# Mutations at the interface of a minibinder designed against SocA

The target was SocA, an antitoxin from Caulobacter vibrioides. Its site comprised helices and adjoining loops bearing aromatic, aliphatic and charged side chains. All structures and binding outcomes described here were computed rather than measured.

Target sequence: MPPLTQDPQSVDARAVANLLLDKAAALDIPISNLALQKLLYFAHGRFLVDKGRPLVNGFFEAWKFGPVHPVVYRCFSANGPKYIINRAIKKDILSGLHIIVSPPRDQDIHEGIERVLLTMGRMSASQLVAVSHASGGPWDVIANGPGTNLGLGLRICDKVIKDRFRFQKVSVSVPPGLGDTLEEAPPS

Starting minibinder, 89 residues: GDDDDEAEINRFRFQNQLSFVESNLKKGRRWQRQRPEKRDPDLDRRLLAAAATVHRLKVSGAEPTDATIAALEAAFAVYQEFRRRYFGQ

Modelled complex:
């Protein structure tokens, strides 16, 4: 299994987010920024377990409503709680123009994203958050554990995600109206 | 630009940290109120003061500066003391 460093298949989290949004649209699955963060996190964790390498670069952090990739979050924060209709963009170095970040071509990544959408994509935001908060899971040990370190931005490193992903189980239903319901974005 | 994006990400992160810490400090106070035989009045007072500090930073929209980050970390340390005292953590 290749080491986690120097993966030549750049795994720009924005590119993977755009892939997820494209595939969700093809399946008529509406995606909020909150749902995007959870689905990316779950896809990333499954990929670590199944493929032994990260799906996305960067870091997930333990936010109040579950794991968040801050770079991806910022790309879609202007949507607030609404469903995402835009795509992440970047400034093209050669032209100076803003262009859409191209989705990855890697077939393992495509399959991983398809799987997470088919299994979890239609879950409510509250259900996704509840699964992410599972006792003993990656979020729980960072958010509630003795080693919690605000200086690292409540980072949930890949080792913790991989080692504890087995705790990510679908919870019994969570009522609407909790602070994390109905596509509401985390406070900004 | 890219510097503006990083600063915005840091503001989002900081606001989430303020909410997270405030929530935990309030939880620690509630835990003690529900168990008066275990209540430590000095620790309760310090949890309250820490929660008030974090709340003021949150509602004022404070930027993540060395001073505000230090204040947040100091407040979180009070919660960590509560955890060590009652949960061995």
């Amino acid at each position: 299994m290749p080491p986690l460093t120097q993966d030549p298949q750049s795994v720009d989290a924005r590119a993977v987010a755009n892939l997820l949004l494209d595939k969700a649209a093809a399946l008529d699955i509406p995606i909020s920024n909150l749902a995007l963060q959870k689905l990316l996190y779950f896809a990333h964790g499954r990929f670590l377990v199944d493929k032994g390498r990260p799906l996305v670069n960067g870091f997930f952090e333990a936010w109040k409503f579950g794991p968040v990739h801050p770079v991806v979050y910022r790309c879609f924060s202007a949507n607030g709680p609404k469903y995402i209709i835009n795509r992440a963009i970047k400034k093209d170095i050669l032209s100076g123009l803003h262009i859409i970040v191209s989705p990855p071509r890697d077939q393992d990544i495509h399959e991983g994203i398809e799987r997470v959408l088919l299994t979890m994509g239609r879950m409510s935001a509250s259900q996704l958050v509840a699964v992410s908060h599972a006792s003993g899971g990656p979020w729980d040990v960072i958010a509630n554990g003795p080693g919690t370190n605000l200086g690292l931005g409540l980072r949930i490193c890949d080792k913790v995600i991989k080692d504890r992903f087995r705790f990510q189980k679908v919870s019994v239903s969570v009522p609407p109206g909790l602070g994390d319901t109905l596509e509401e974005a985390p406070p900004s | 630009g890219d510097d503006d994006d990083e600063a915005e990400i840091n503001r989002f992160r900081f606001q989430n940290q303020l909410s997270f810490v405030e929530s935990n400090l309030k939880k620690g106070r509630r835990w003690q109120r529900q168990r008066p035989e275990k209540r430590d009045p000095d620790l309760d007072r310090r949890l309250l003061a820490a929660a008030a500090t974090v709340h003021r930073l949150k509602v004022s929209g404070a930027e993540p500066t060395d001073a505000t980050i230090a204040a947040l970390e100091a407040a979180f340390a009070v919660y960590q003391e509560f955890r060590r005292r009652y949960f061995g953590q």

Binder helix 1 initially supplied most of the interface, running from Asp5 and Glu8, salt-bridged to target Arg74, to Phe20 and Val21 beside target Leu150. Binder helix 3 met the target loop carrying Thr148 and Leu150.

## 1. R13L+Q17Y+F20L

With R13L+Q17Y+F20L, computed binding went down sharply from the starting design. Binder Arg13 had formed a salt bridge with target Glu61, Gln17 had hydrogen-bonded to the backbone of target Leu150, and Phe20 had rested against target Ala143, Leu150 and Leu154. No reliable pose emerged. Leucine cannot preserve the salt bridge, but any of the mutations could have contributed.

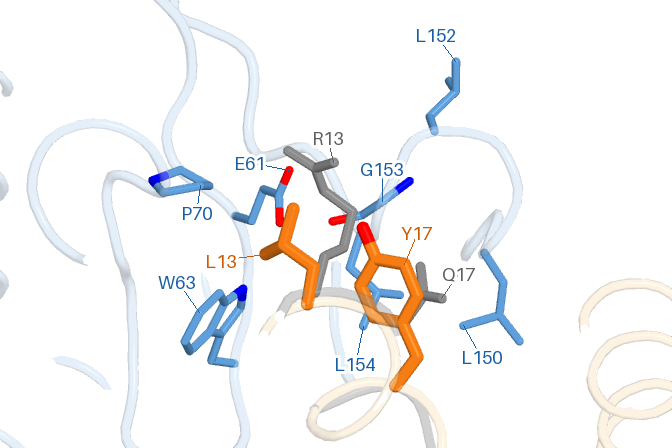
Q17Y and R13L overlaid on the earlier pose, with old side chains gray, new ones orange and target residues, including Glu61 and Leu150, blue. The close-ups each come from a single predicted structure, whose polar contacts are dashed; some don't hold up in repeat predictions, and the text doesn't count them.

## 2. F12E+N16D+F76H

F12E+N16D+F76H came out ahead in the prediction and became the best design so far. Binder Phe12 had contacted target Tyr73, Arg74, Ser77 and Ser188; Glu12 kept Tyr73 and hydrogen-bonded to Ser77. Binder Asp16 retained target Trp63 and added Lys64, including a hydrogen bond to its backbone. Binder His76 kept target Leu150 but lost Thr148.

The pose shifted: binder Ser19 gained a hydrogen bond to target Lys64, Phe20 exchanged target Leu150 and Leu154 for Lys64 and Trp139, and Ile9 left target Val71. The added acids may have suited this lysine- and arginine-bearing surface, although no mutation was tested alone.

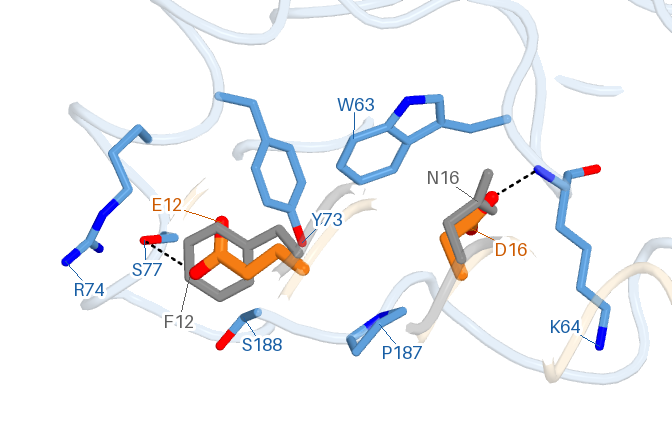
F12E and N16D with target Trp63, Lys64, Tyr73, Arg74 and Ser77.

## 3. R13A+I69K+L72R

R13A+I69K+L72R was far inferior to design 2 by the score. The binder could not be placed reliably. Ala13 removed the charge paired with target Glu61, while Arg72 replaced a hydrophobic partner of target Leu150, both plausible costs. Binder Ile69 had only grazed target Gly151.

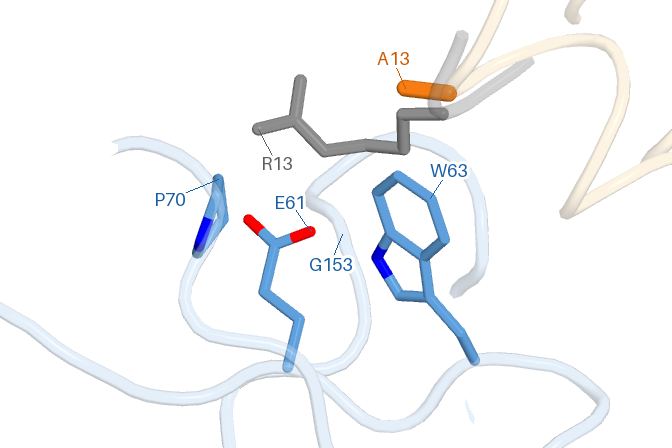
R13A overlaid on the earlier pose near target Glu61 and Trp63.

## 4. S19N+R83L

S19N+R83L was predicted to impair binding severely relative to design 2. Binder Ser19 had hydrogen-bonded to target Lys64 and Glu184, whereas Arg83 had merely brushed target Asn144 and Leu178. Asparagine may have fitted the hydroxyl's position poorly, but there was no dependable pose to check.

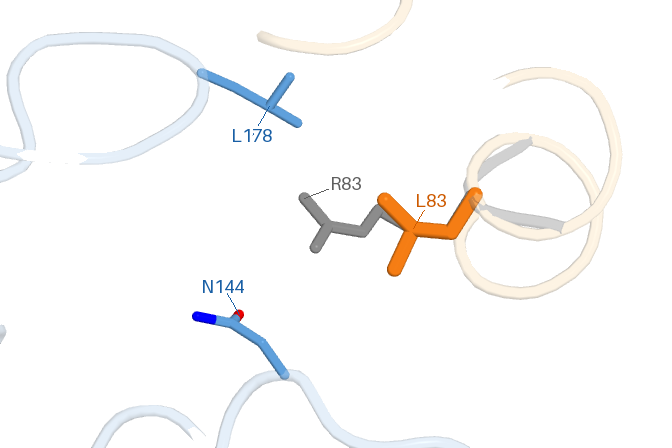
R83L superimposed on the earlier pose beside target Asn144 and Leu178.

## 5. K27I+L72I+F87Y

The modelled interface of design 2 deteriorated greatly with K27I+L72I+F87Y, leaving the pose uncertain. Binder Lys27 and Phe87 had lain against target Leu178, and Leu72 against target Leu150. Beta-branching or the added hydroxyl might have disturbed this packing.

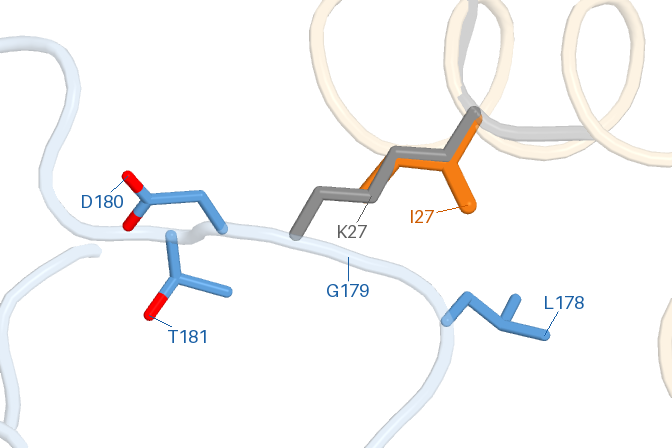
K27I overlaid on the earlier pose near target Leu178 and Thr181.

## 6. R13L+L72N+R83Q

R13L+L72N+R83Q came out far behind design 2 in the prediction. Although the new contacts were unresolved, binder Leu13 could not pair electrostatically with target Glu61, and polar Asn72 probably suited target Leu150 less well than leucine. Binder Arg83 had been peripheral.

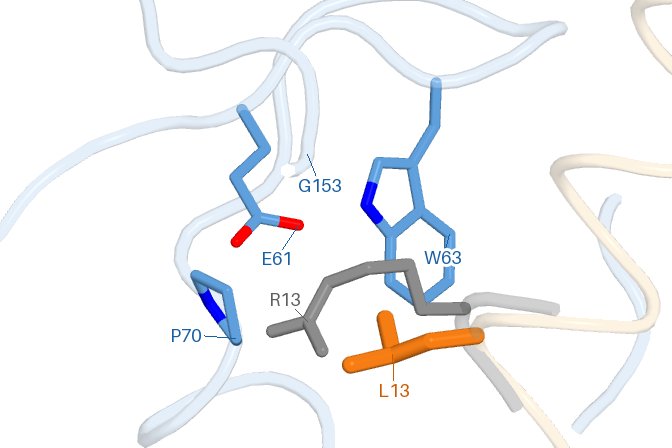
R13L placed on the earlier pose beside target Glu61 and Trp63.

## 7. E8Q+E12T+F20W

For E8Q+E12T+F20W, computed binding went down steeply from design 2, with no credible pose. Binder Glu8 had contacted target Arg74, and Glu12 target Tyr73 and Ser77. Binder Phe20 had nestled among target Trp63, Lys64, Trp139 and Ala143. Tryptophan may have been too bulky there, and losing both acids may also have mattered.

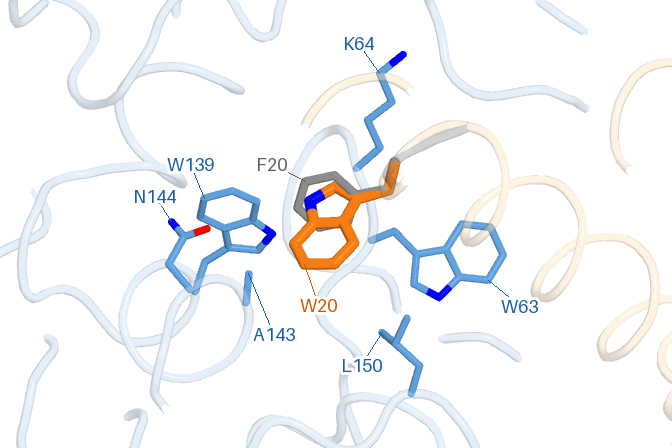
F20W overlaid on the earlier pose among target Trp63, Lys64, Trp139 and Ala143.

## 8. I9Q+S19Y+V21L

By the score, I9Q+S19Y+V21L was greatly inferior to design 2. Its placement was uncertain. Glutamine introduced polarity where binder Ile9 had met target Pro70 and Arg74, and tyrosine possibly crowded the space where binder Ser19 had bonded to target Lys64 and Glu184. Binder Val21 had scarcely reached target Leu150.

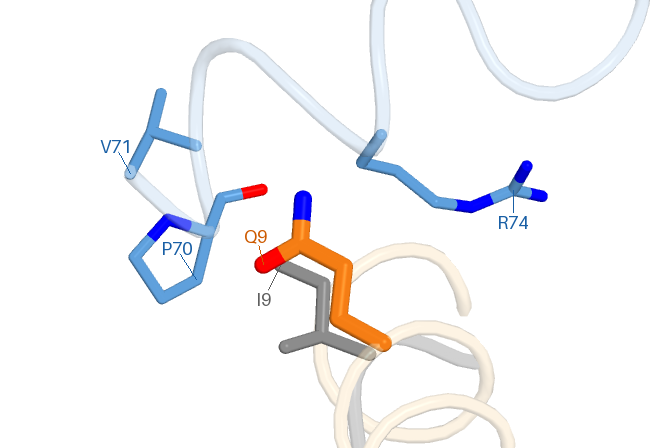
I9Q superimposed on the earlier pose with target Pro70, Val71 and Arg74.

## 9. Q15R+S60G

Q15R+S60G was predicted to improve binding over design 2 and was carried forward as the best design so far. Neither binder position 15, in helix 1, nor 60, in helix 2, contacted the target consistently before or after mutation. Elsewhere, binder Ile9 regained target Val71 and binder Glu12 reached target Arg74. The effect may have been indirect; contacts at the mutated positions did not explain it.

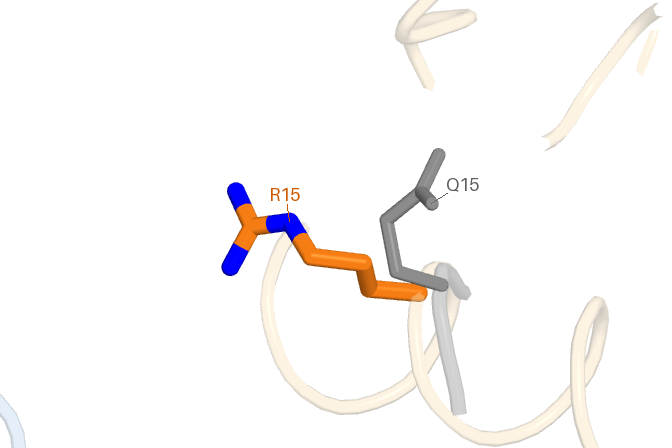
Q15R, with no target residue close enough to be drawn.

## 10. F20V+S23D

With F20V+S23D, the modelled interface deteriorated markedly from design 9. Binder Val20 kept target Trp63 and Lys64 but lost Trp139 and Ala143, suggesting that it was too short to replace the ring. Binder Asp23 formed a salt bridge with target Lys64, which serine had only skimmed.

Binder Ile9 moved from target Val71 and Arg74 to Trp63 and Tyr73, Glu12 lost target Arg74, and Asn24 hydrogen-bonded to the backbone of target Ala143. The new contacts apparently did not offset the losses.

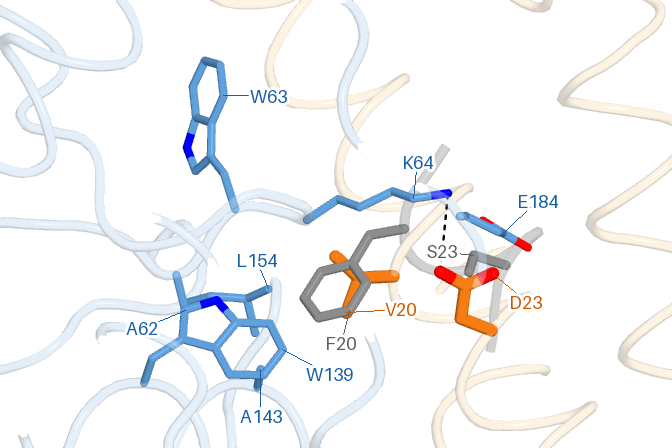
F20V and S23D with target Trp63, Lys64, Trp139 and Ala143.

## 11. E8K+R13V+Q89N

The prediction put E8K+R13V+Q89N far behind design 9, without a trustworthy pose. Binder Lys8 may have repelled target Arg74, the former partner of Glu8, and Val13 could not bridge to target Glu61. The binder's terminal Gln89 had made only glancing contact with target Asn144 to Pro146.

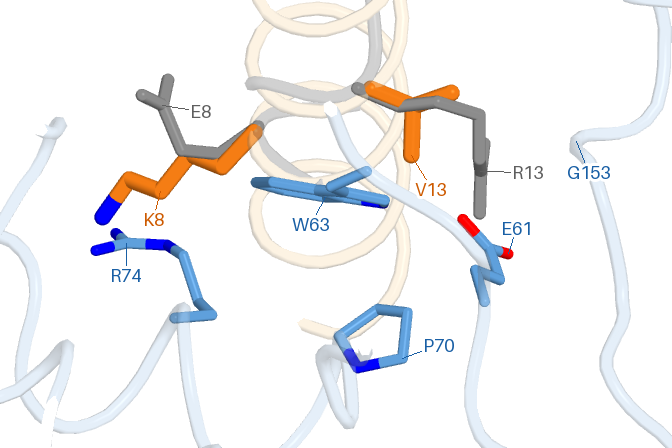
R13V and E8K overlaid on the earlier pose near target Glu61 and Arg74.

## 12. E8H+R83A

E8H+R83A was predicted to impair binding greatly compared with design 9. No pose was well defined. Histidine removed a negative charge beside target Arg74, a possible cause, while alanine truncated binder Arg83, which had lightly touched target Asn144.

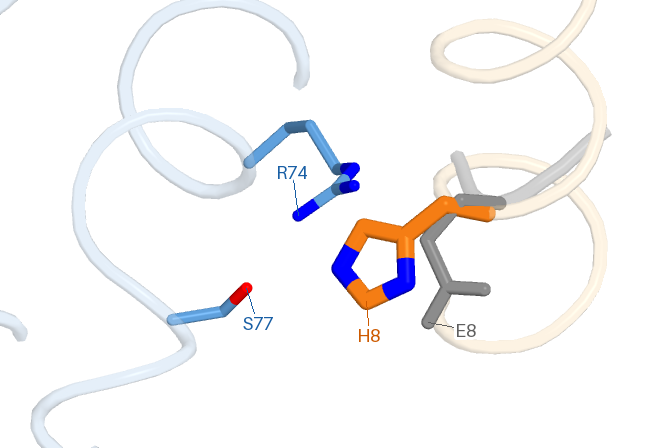
E8H placed on the earlier pose beside target Arg74 and Ser77.

## 13. R13E+S19R+F20W

R13E+S19R+F20W sent computed binding far down from design 9 and left the pose unresolved. Repulsion was plausible between binder Glu13 and target Glu61, and between binder Arg19 and target Lys64, where a salt bridge and a hydrogen bond had been. Binder Trp20 may again have been oversized.

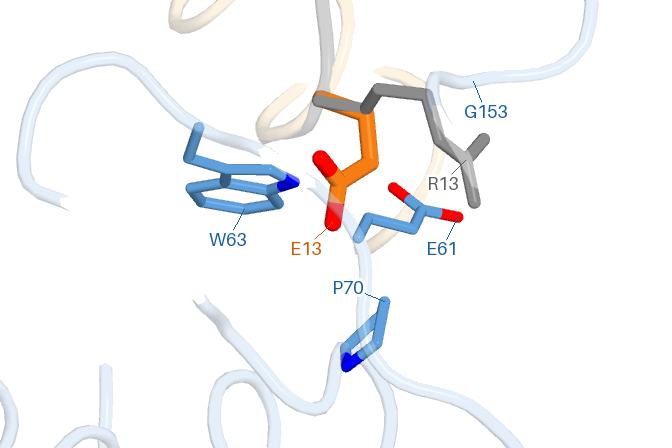
R13E superimposed on the earlier pose with target Glu61 and Trp63.

## 14. E12R+R13H+V21I

E12R+R13H+V21I proved far inferior to design 9 by the score, with no reliable placement. Binder Arg12 brought positive charge to where glutamate had met target Tyr73, Arg74 and Ser77. The shorter, mostly neutral His13 was probably a poor partner for target Glu61. Binder Val21 had been marginal to the interface.

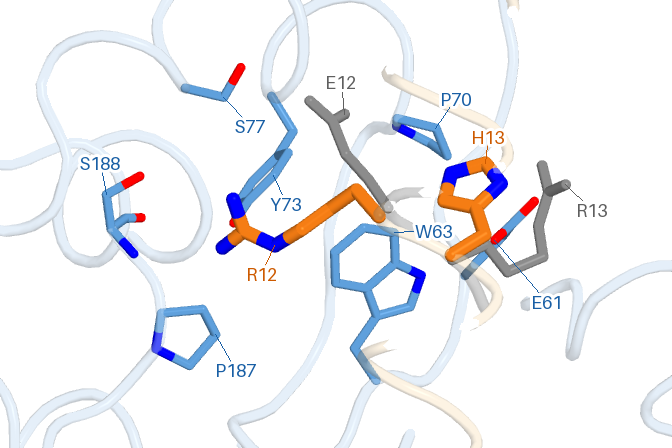
R13H and E12R overlaid on the earlier pose near target Glu61, Tyr73 and Ser77.

## 15. Q80T+R83T

After Q80T+R83T, the modelled interface of design 9 deteriorated severely and the pose became uncertain. Binder Gln80 had only brushed target Gly145, Gly147 and Thr148, and Arg83 target Asn144. Such faint contacts did not explain the loss; beta-branched threonines may have destabilized helix 3.

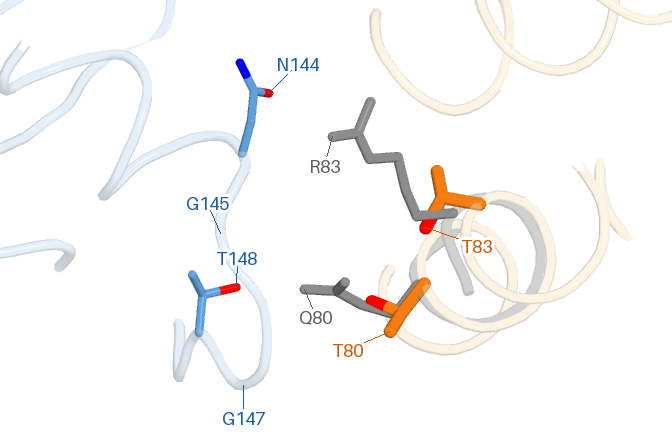
Q80T and R83T placed on the earlier pose near target Asn144, Gly145, Gly147 and Thr148.

## Final design and predicted preferences

Design 9, carrying F12E+Q15R+N16D+S60G+F76H, was the best overall. It came out far ahead of the starting design in the prediction, with a confidently modelled interface.

Final sequence: GDDDDEAEINRERFRDQLSFVESNLKKGRRWQRQRPEKRDPDLDRRLLAAAATVHRLKVGGAEPTDATIAALEAAHAVYQEFRRRYFGQ

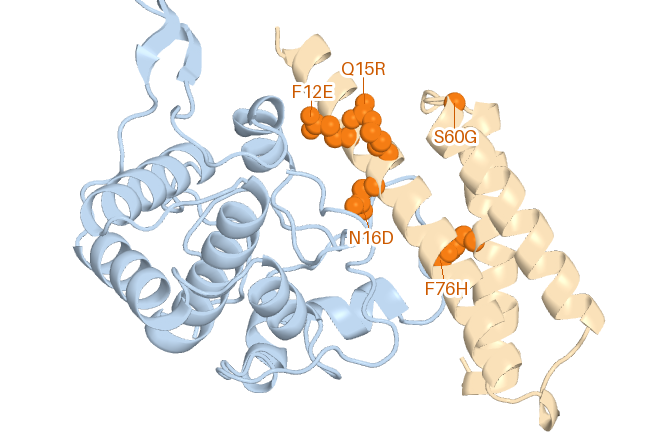
The final complex, with the target pale blue, the binder pale orange and side chains differing from the start as orange spheres.

The predictions favored an interface carried by binder helix 1: Glu8 and hydrophobic Ile9 beside target Arg74, Glu12 bonding to target Ser77, positive Arg13 opposite target Glu61, and Asp16 and small, polar Ser19 at target Lys64. Binder Phe20 spanned target Trp63 to Trp139, while Gln17 and helix 3 residues Leu72 and His76 engaged target Leu150.

The predictions disfavored designs that replaced binder Arg13, Leu72 or even peripheral Arg83, resized Phe20, enlarged Ser19, or removed the acids at positions 8 and 12. Because mutations always came in combination, each of these preferences remained an inference.